# Nanobody variants against a Frankia NlpC/P60 domain-containing protein

The target is an NlpC/P60 domain-containing protein from Frankia.

Target sequence: MRKFREPDYGENGFDCSGLTRAAYAAAGITIPRVAQDQFDAGPRLSPGTPLEIGDLVFYGTSEFDITHVGIYIGSGNMVNAPRRGAPVRTETYVRSSYRGATRPAA

Starting nanobody, numbered sequentially along the chain: EVQLVESGGGLVQPGGSLTLSCAASGFTLSSYVMAWYRQAPGKKRELVAYITTNGNTAFMKSVKGRFTISRDNAKNSVYLQMNSLRAEDTAVYYCAAGRYAFVWSYWGQGTLVTVSS

Predicted complex (target, then binder):
Amino acid sequence: MRKFREPDYGENGFDCSGLTRAAYAAAGITIPRVAQDQFDAGPRLSPGTPLEIGDLVFYGTSEFDITHVGIYIGSGNMVNAPRRGAPVRTETYVRSSYRGATRPAA
Amino acid sequence: EVQLVESGGGLVQPGGSLTLSCAASGFTLSSYVMAWYRQAPGKKRELVAYITTNGNTAFMKSVKGRFTISRDNAKNSVYLQMNSLRAEDTAVYYCAAGRYAFVWSYWGQGTLVTVSS
Repeated sequence: MRKFREPDYGENGFDCSGLTRAAYAAAGITIPRVAQDQFDAGPRLSPGTPLEIGDLVFYGTSEFDITHVGIYIGSGNMVNAPRRGAPVRTETYVRSSYRGATRPAA
Repeated sequence: EVQLVESGGGLVQPGGSLTLSCAASGFTLSSYVMAWYRQAPGKKRELVAYITTNGNTAFMKSVKGRFTISRDNAKNSVYLQMNSLRAEDTAVYYCAAGRYAFVWSYWGQGTLVTVSS
């Protein structure tokens, strides 16, 4: 059994996806380290599918340039690590750069 | 019905120790990520520590080396051992449970810890 490393934010270039990876690892689910790879690993939700708590929500300039990821927590909000070194915080998931959501399973 | 009930809070001198307990009912604690948060007057609630379903732990910087977190599946409980307490540890401490870290479905009522000479 692999021991979870504390905490993965603050590493260069991967604070947002480090948080999501840690969140899922705590539940026994391994997802990729990098936000783009998390997006590509899916499974992608169809447009219009209602979000559920735990869904990963992704942002970028296109589906091939994912720059941020957070975790949906209900009521239109996500938790995210907005940049390396910044505290985990809650904010709206709605942004113009939104590119979709995934729902990883074990 | 799911319930989380914290206990063990109280008044303690700087440098002292205290053990908080969180008893769960209505779900199998071993299936959930369990966490402790705290909220001091006038401040936002902040994560103190969590323990994963397989027993791994994580702590906020200011408490690393002073606090430990453990679970006892037989008693369906989680514990926060707080050592070398400081005035800034004064807060209401909340137990939380969720399927994923940082995504908490259930919260306790809180227990007050006061660190004061």

Every structure and effect reported here is a computed prediction, not a measurement.

## CDR3 and the hydrophobic surface

Step 1 applies Y100W to the starting nanobody, the initial template, and predicted affinity decreases. Binder Y100 packs against target A23, Y24, A27 and G54, between a helix and a strand. The variant cannot be placed reliably on the target, so its contacts offer no explanation.

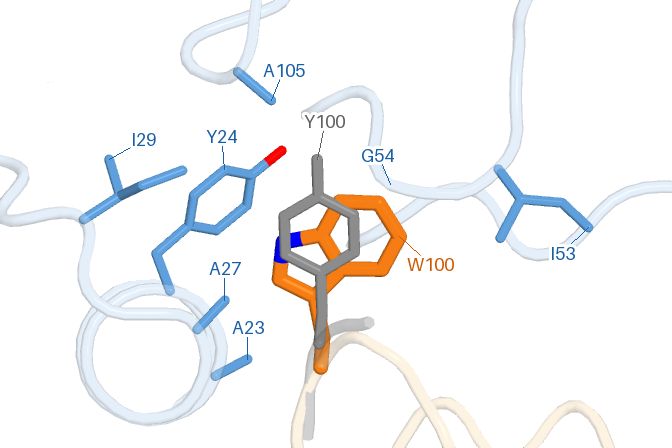
Y100W near target A23, Y24, A27 and G54, with the old side chain gray, the new one orange and target residues blue. These views use one predicted model apiece and draw its polar contacts as dashes; the text counts only contacts that most of the models share.

Step 2 combines V33P, T57L and F102H, and predicted affinity decreases sharply. In the template, V33 rests on target A26, F102 covers target L19, A22 and A23, and T57 has no stable contact. No dependable binding mode emerges. A polar histidine may suit this nonpolar helix face poorly, but proline could also distort CDR1.

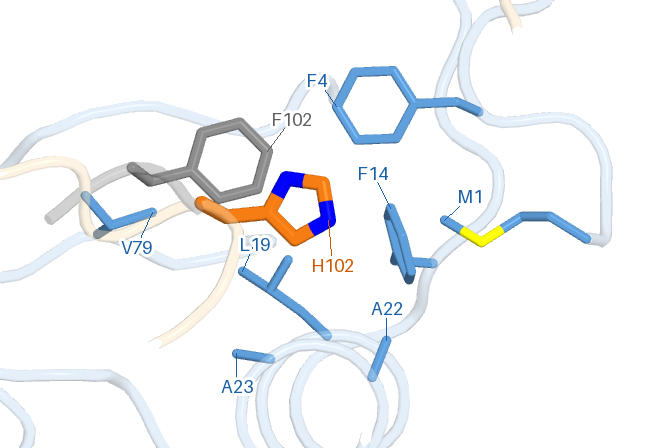
F102H beside target L19, A22 and A23.

F102V alone, in step 3, causes a large decrease in predicted affinity. The variant's placement is uncertain. Valine remains hydrophobic, which suggests that covering target L19, A22 and A23 also takes the reach or flat face of phenylalanine.

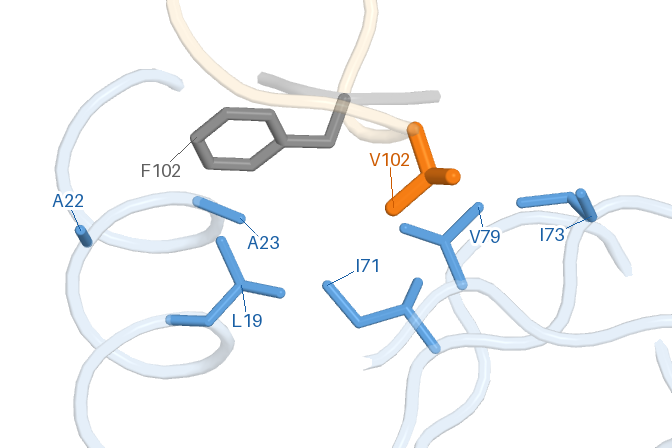
F102V with target L19, A22, A23 and V79.

With F59L and F102R in step 4, predicted affinity again decreases steeply. Binder F59 only grazes target E6, so the likelier cause is a charged arginine facing the nonpolar patch under F102. The substitutions are not separated, and the modelled complex is unreliable.

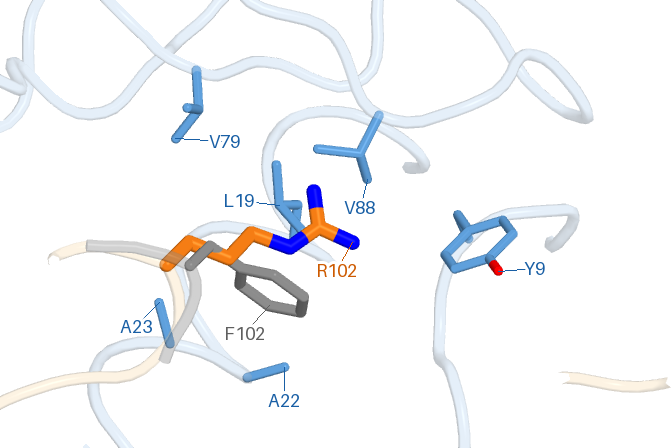
F102R overlaid on the template's pose, near target L19, A22 and A23.

Step 5 introduces V103F, and predicted affinity decreases greatly. Binder V103 sits against the target's strand residues I71 and I73. The variant has no well-defined pose, possibly because the ring needs more room than this site offers.

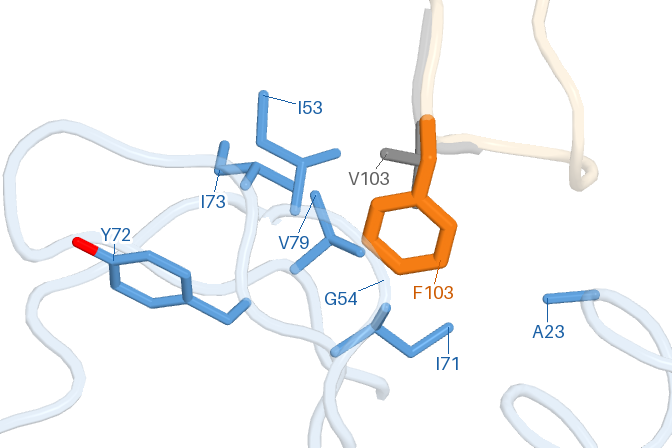
V103F overlaid on the template's pose, near target I71 and I73.

Pairing F59Y with V103I in step 6 decreases predicted affinity. Isoleucine adds one carbon opposite target I71 and I73, while tyrosine adds a hydroxyl near target E6. A tight fit at position 103 would agree with step 5, but the new contacts are unresolved and either substitution could be responsible.

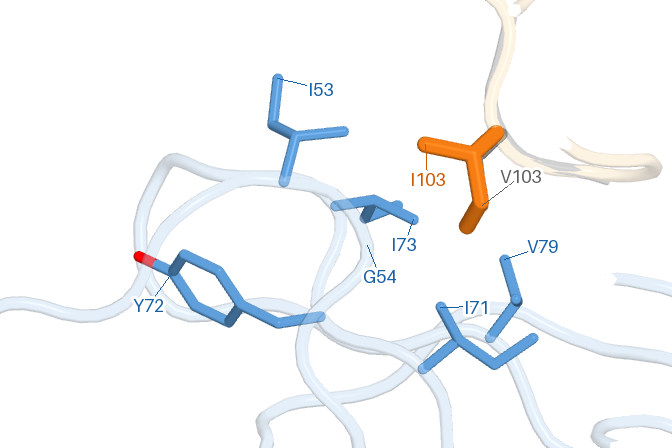
V103I superimposed on the template's pose, with target I71, I73 and V79.

Step 7 combines V33N, N56S and V103I, and the decrease in predicted affinity is large. Binder N56 has no persistent contact, whereas V33 meets the methyl group of target A26. A polar amide there may add to any cost of V103I, although no trustworthy pose confirms this.

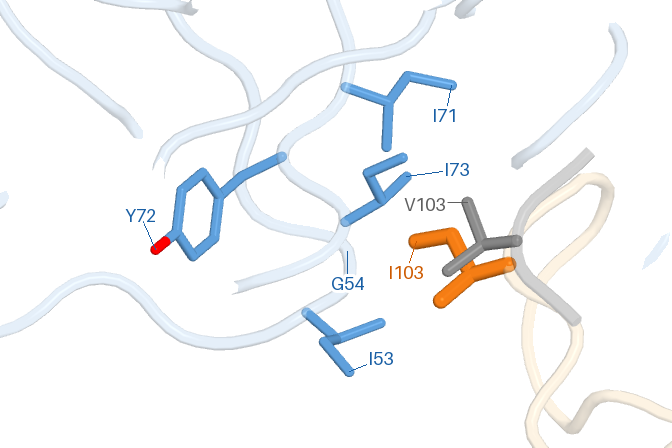
V103I superimposed on the template's pose, with target I71, Y72 and I73.

In step 8, T53L, Y100W and F102I together decrease predicted affinity sharply. All three original residues engage the target helix, T53 through a backbone hydrogen bond with target A26. The new arrangement is uncertain. Loss of the F102 ring is a plausible contributor, given step 3.

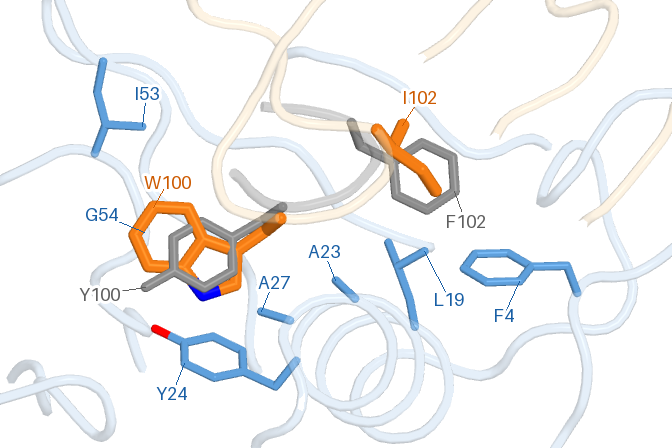
Y100W and F102I near target L19, A23, Y24 and A27.

## The loops around the end of the target helix

Step 9 makes the single substitution T53I, and predicted affinity increases. This CDR2 residue keeps its backbone hydrogen bond with target A26 and now also packs against target A27. Isoleucine is branched like threonine but longer and nonpolar, which probably suits the alanine's methyl group. This variant becomes the template.

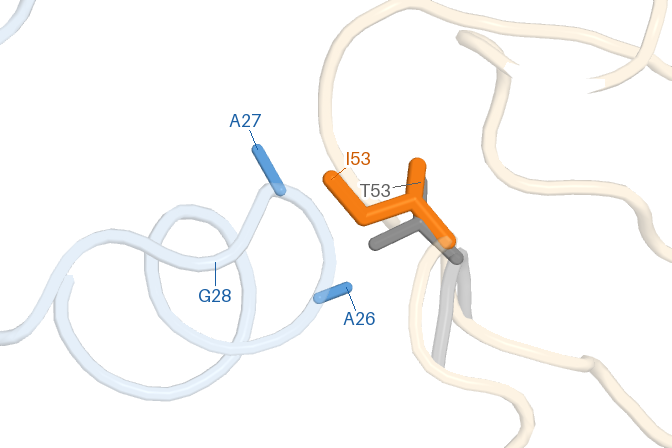
T53I beside target A26, A27 and G28.

Applying V33N, T52W and I53L in step 10 decreases predicted affinity steeply. Template residues V33, T52 and I53 all converge on target A26, and the variant finds no convincing position. Added polarity at 33, bulk at 52 or altered branching at 53 could each disturb this cluster.

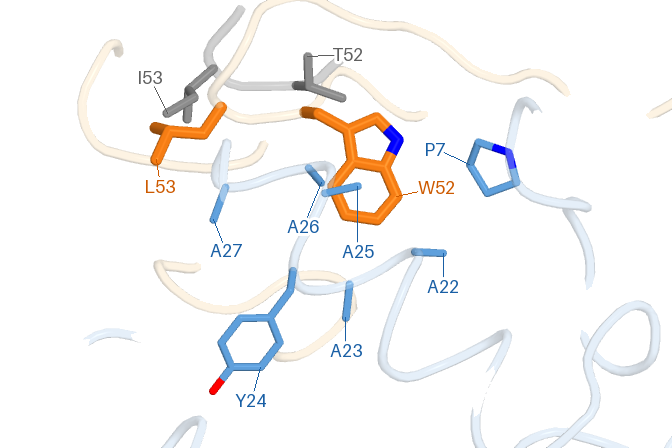
T52W and I53L overlaid on the template's pose, near target A23, A26 and A27.

Y100D, in step 11, brings a large decrease in predicted affinity. It replaces the ring lying against target A23, Y24, A27 and G54 with a short, charged side chain. The pose is unresolved, but a carboxylate is likely costly to bury on this mostly nonpolar surface.

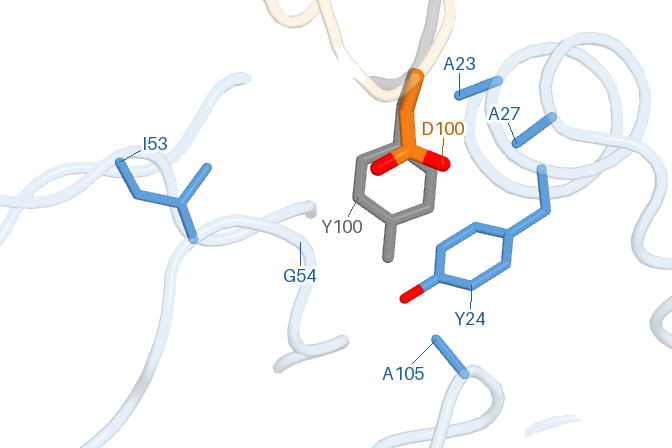
Y100D overlaid on the template's pose, near target A23, Y24, A27 and G54.

Step 12 pairs F59I with A101V, and predicted affinity decreases greatly. In this template, F59 only brushes target Y9, while A101 packs against target A23 and shares a backbone hydrogen bond with it. A branched side chain may obstruct that close approach, though A101V is not isolated and the variant's contacts are uncertain.

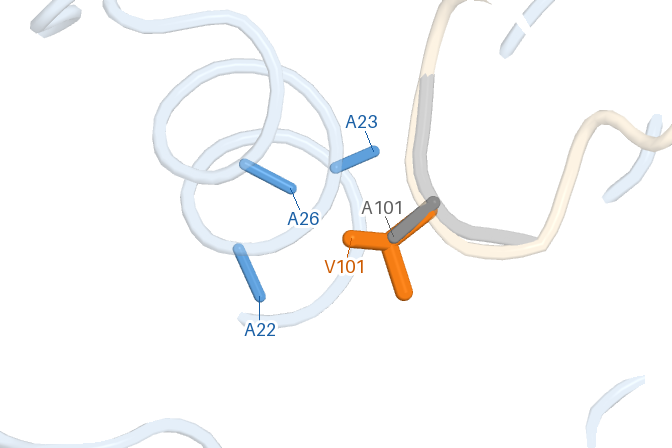
A101V superimposed on the template's pose, with target A22, A23 and A26.

With I53Y alone in step 13, predicted affinity decreases sharply. The tyrosine reaches target A27 and G28, but the backbone hydrogen bond with target A26 disappears, and binder F102 loses contact with target A22. The larger ring appears to gain local packing at the expense of the fit along the helix.

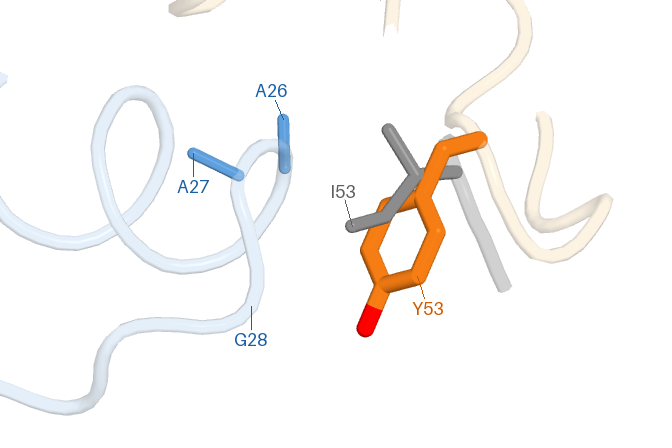
I53Y beside target A26, A27 and G28.

Step 14 introduces A58L and A101R, with another large decrease in predicted affinity. Binder A58 makes only marginal contact with target P7, whereas A101 lies directly against target A23. No reliable complex is predicted. Crowding at position 101 would account for both this result and step 12, but A58L may contribute.

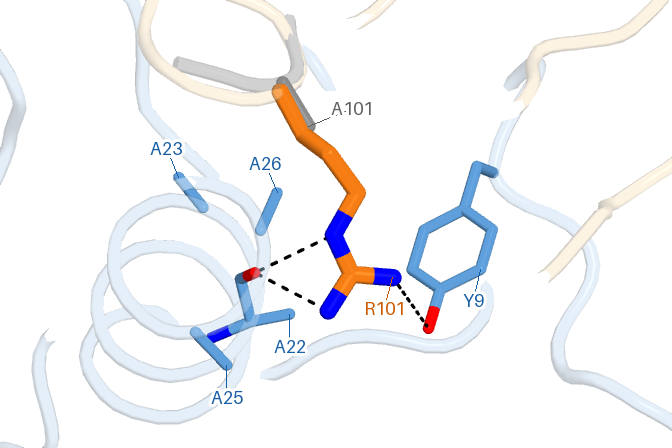
A101R near target Y9, A22, A23 and A26.

Step 15 combines N54S with Y100W, and predicted affinity increases. Binder W100 retains the contacts with target A23, Y24 and G54 and trades target A27 for the target's own I53. Binder N54 lightly touches target G28, while S54 has no stable contact. Both substitutions enter the template.

The broad indole may benefit from reaching a larger hydrophobic partner. However, Y100W alone decreases predicted affinity in step 1, so any benefit seems to depend on T53I or N54S. The gain could also come from N54S itself.

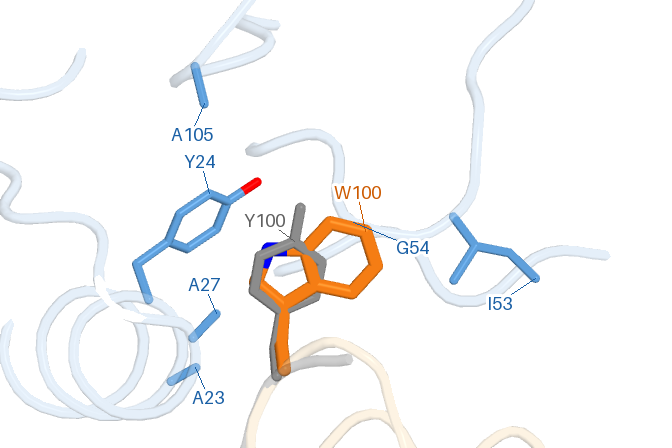
Y100W with target A23, Y24, I53 and G54.

## CDR1 and CDR2 at the N-terminal loop and the helix

In step 16, L29F, A58Y and F59R together increase predicted affinity. None of these positions holds a steady contact in the template. In the variant the pose shifts, Y58 packs against target E6 and P7, and R59 forms a backbone hydrogen bond with target E6. Binder F29 still has no lasting contact.

Aromatic rings often pack well on proline, and arginine may be favored near an acidic residue. Engaging this target loop is therefore a plausible explanation, although no single substitution can be credited. All three are carried forward.

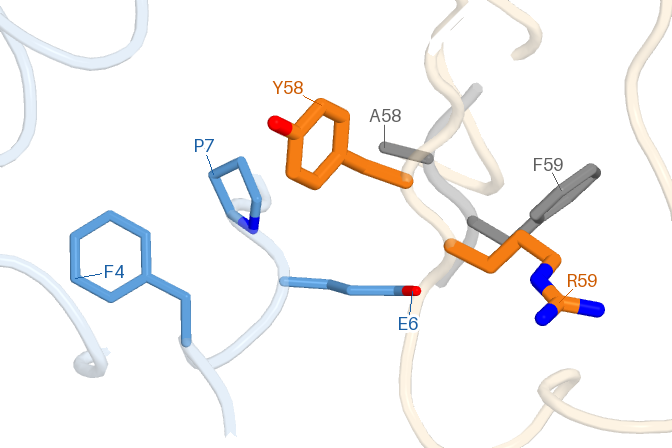
A58Y and F59R beside target F4, E6 and P7.

Step 17 introduces V33F and I53W, and predicted affinity decreases steeply. Template residues V33 and I53 sit against target A26 and A27, respectively, and the variant cannot be positioned with confidence. Two large rings probably overfill this region, in line with I53Y.

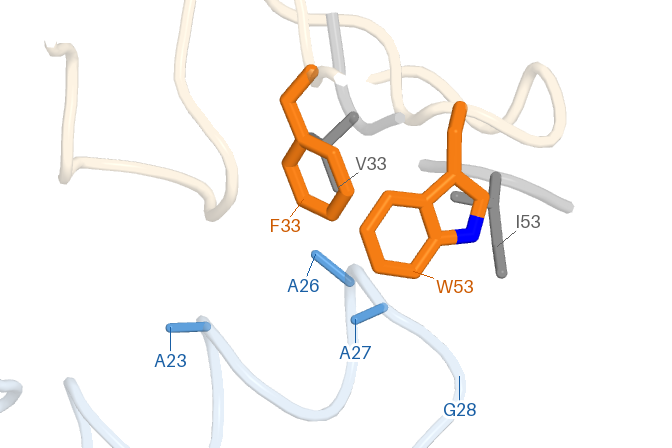
V33F and I53W near target A23, A26, A27 and G28.

## The interface as a whole

The best design is the template from step 16, which carries L29F, T53I, N54S, A58Y, F59R and Y100W. Its predicted affinity is far higher than that of the starting nanobody, and its interface is modelled with confidence. Binder F102 now packs against target F14, L19 and A23, and the initial salt bridge between binder K64 and target E6 no longer appears.

Final sequence: EVQLVESGGGLVQPGGSLTLSCAASGFTFSSYVMAWYRQAPGKKRELVAYITISGNTYRMKSVKGRFTISRDNAKNSVYLQMNSLRAEDTAVYYCAAGRWAFVWSYWGQGTLVTVSS

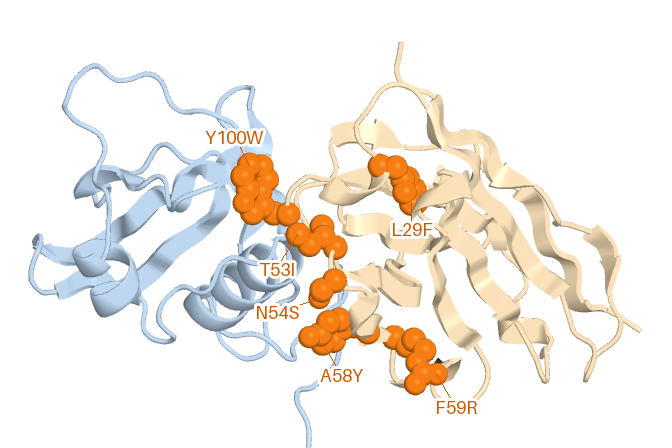
The final complex, with the target pale blue, the binder pale orange and side chains that differ from the start as orange spheres.

The predictions favor a close, mostly nonpolar fit around the target's alanine-rich helix, with backbone hydrogen bonds from binder positions 53 and 101 to target A26 and A23. In CDR3, they favor an aromatic residue at 100 (tyrosine or tryptophan, depending on context), alanine at 101, phenylalanine at 102, and valine at 103 against target I71 and I73. Binder V33, T52 and I53 suit the end of the helix, while Y58 and R59, assessed only together with F29, extend the interface to target E6 and P7.

Single substitutions argue against an acidic residue at 100, a small replacement for F102, and aromatic bulk at 53 or 103. Combined substitutions suggest, less firmly, that a binder should also avoid enlarging position 101, replacing V33, or placing a polar or charged side chain at 102.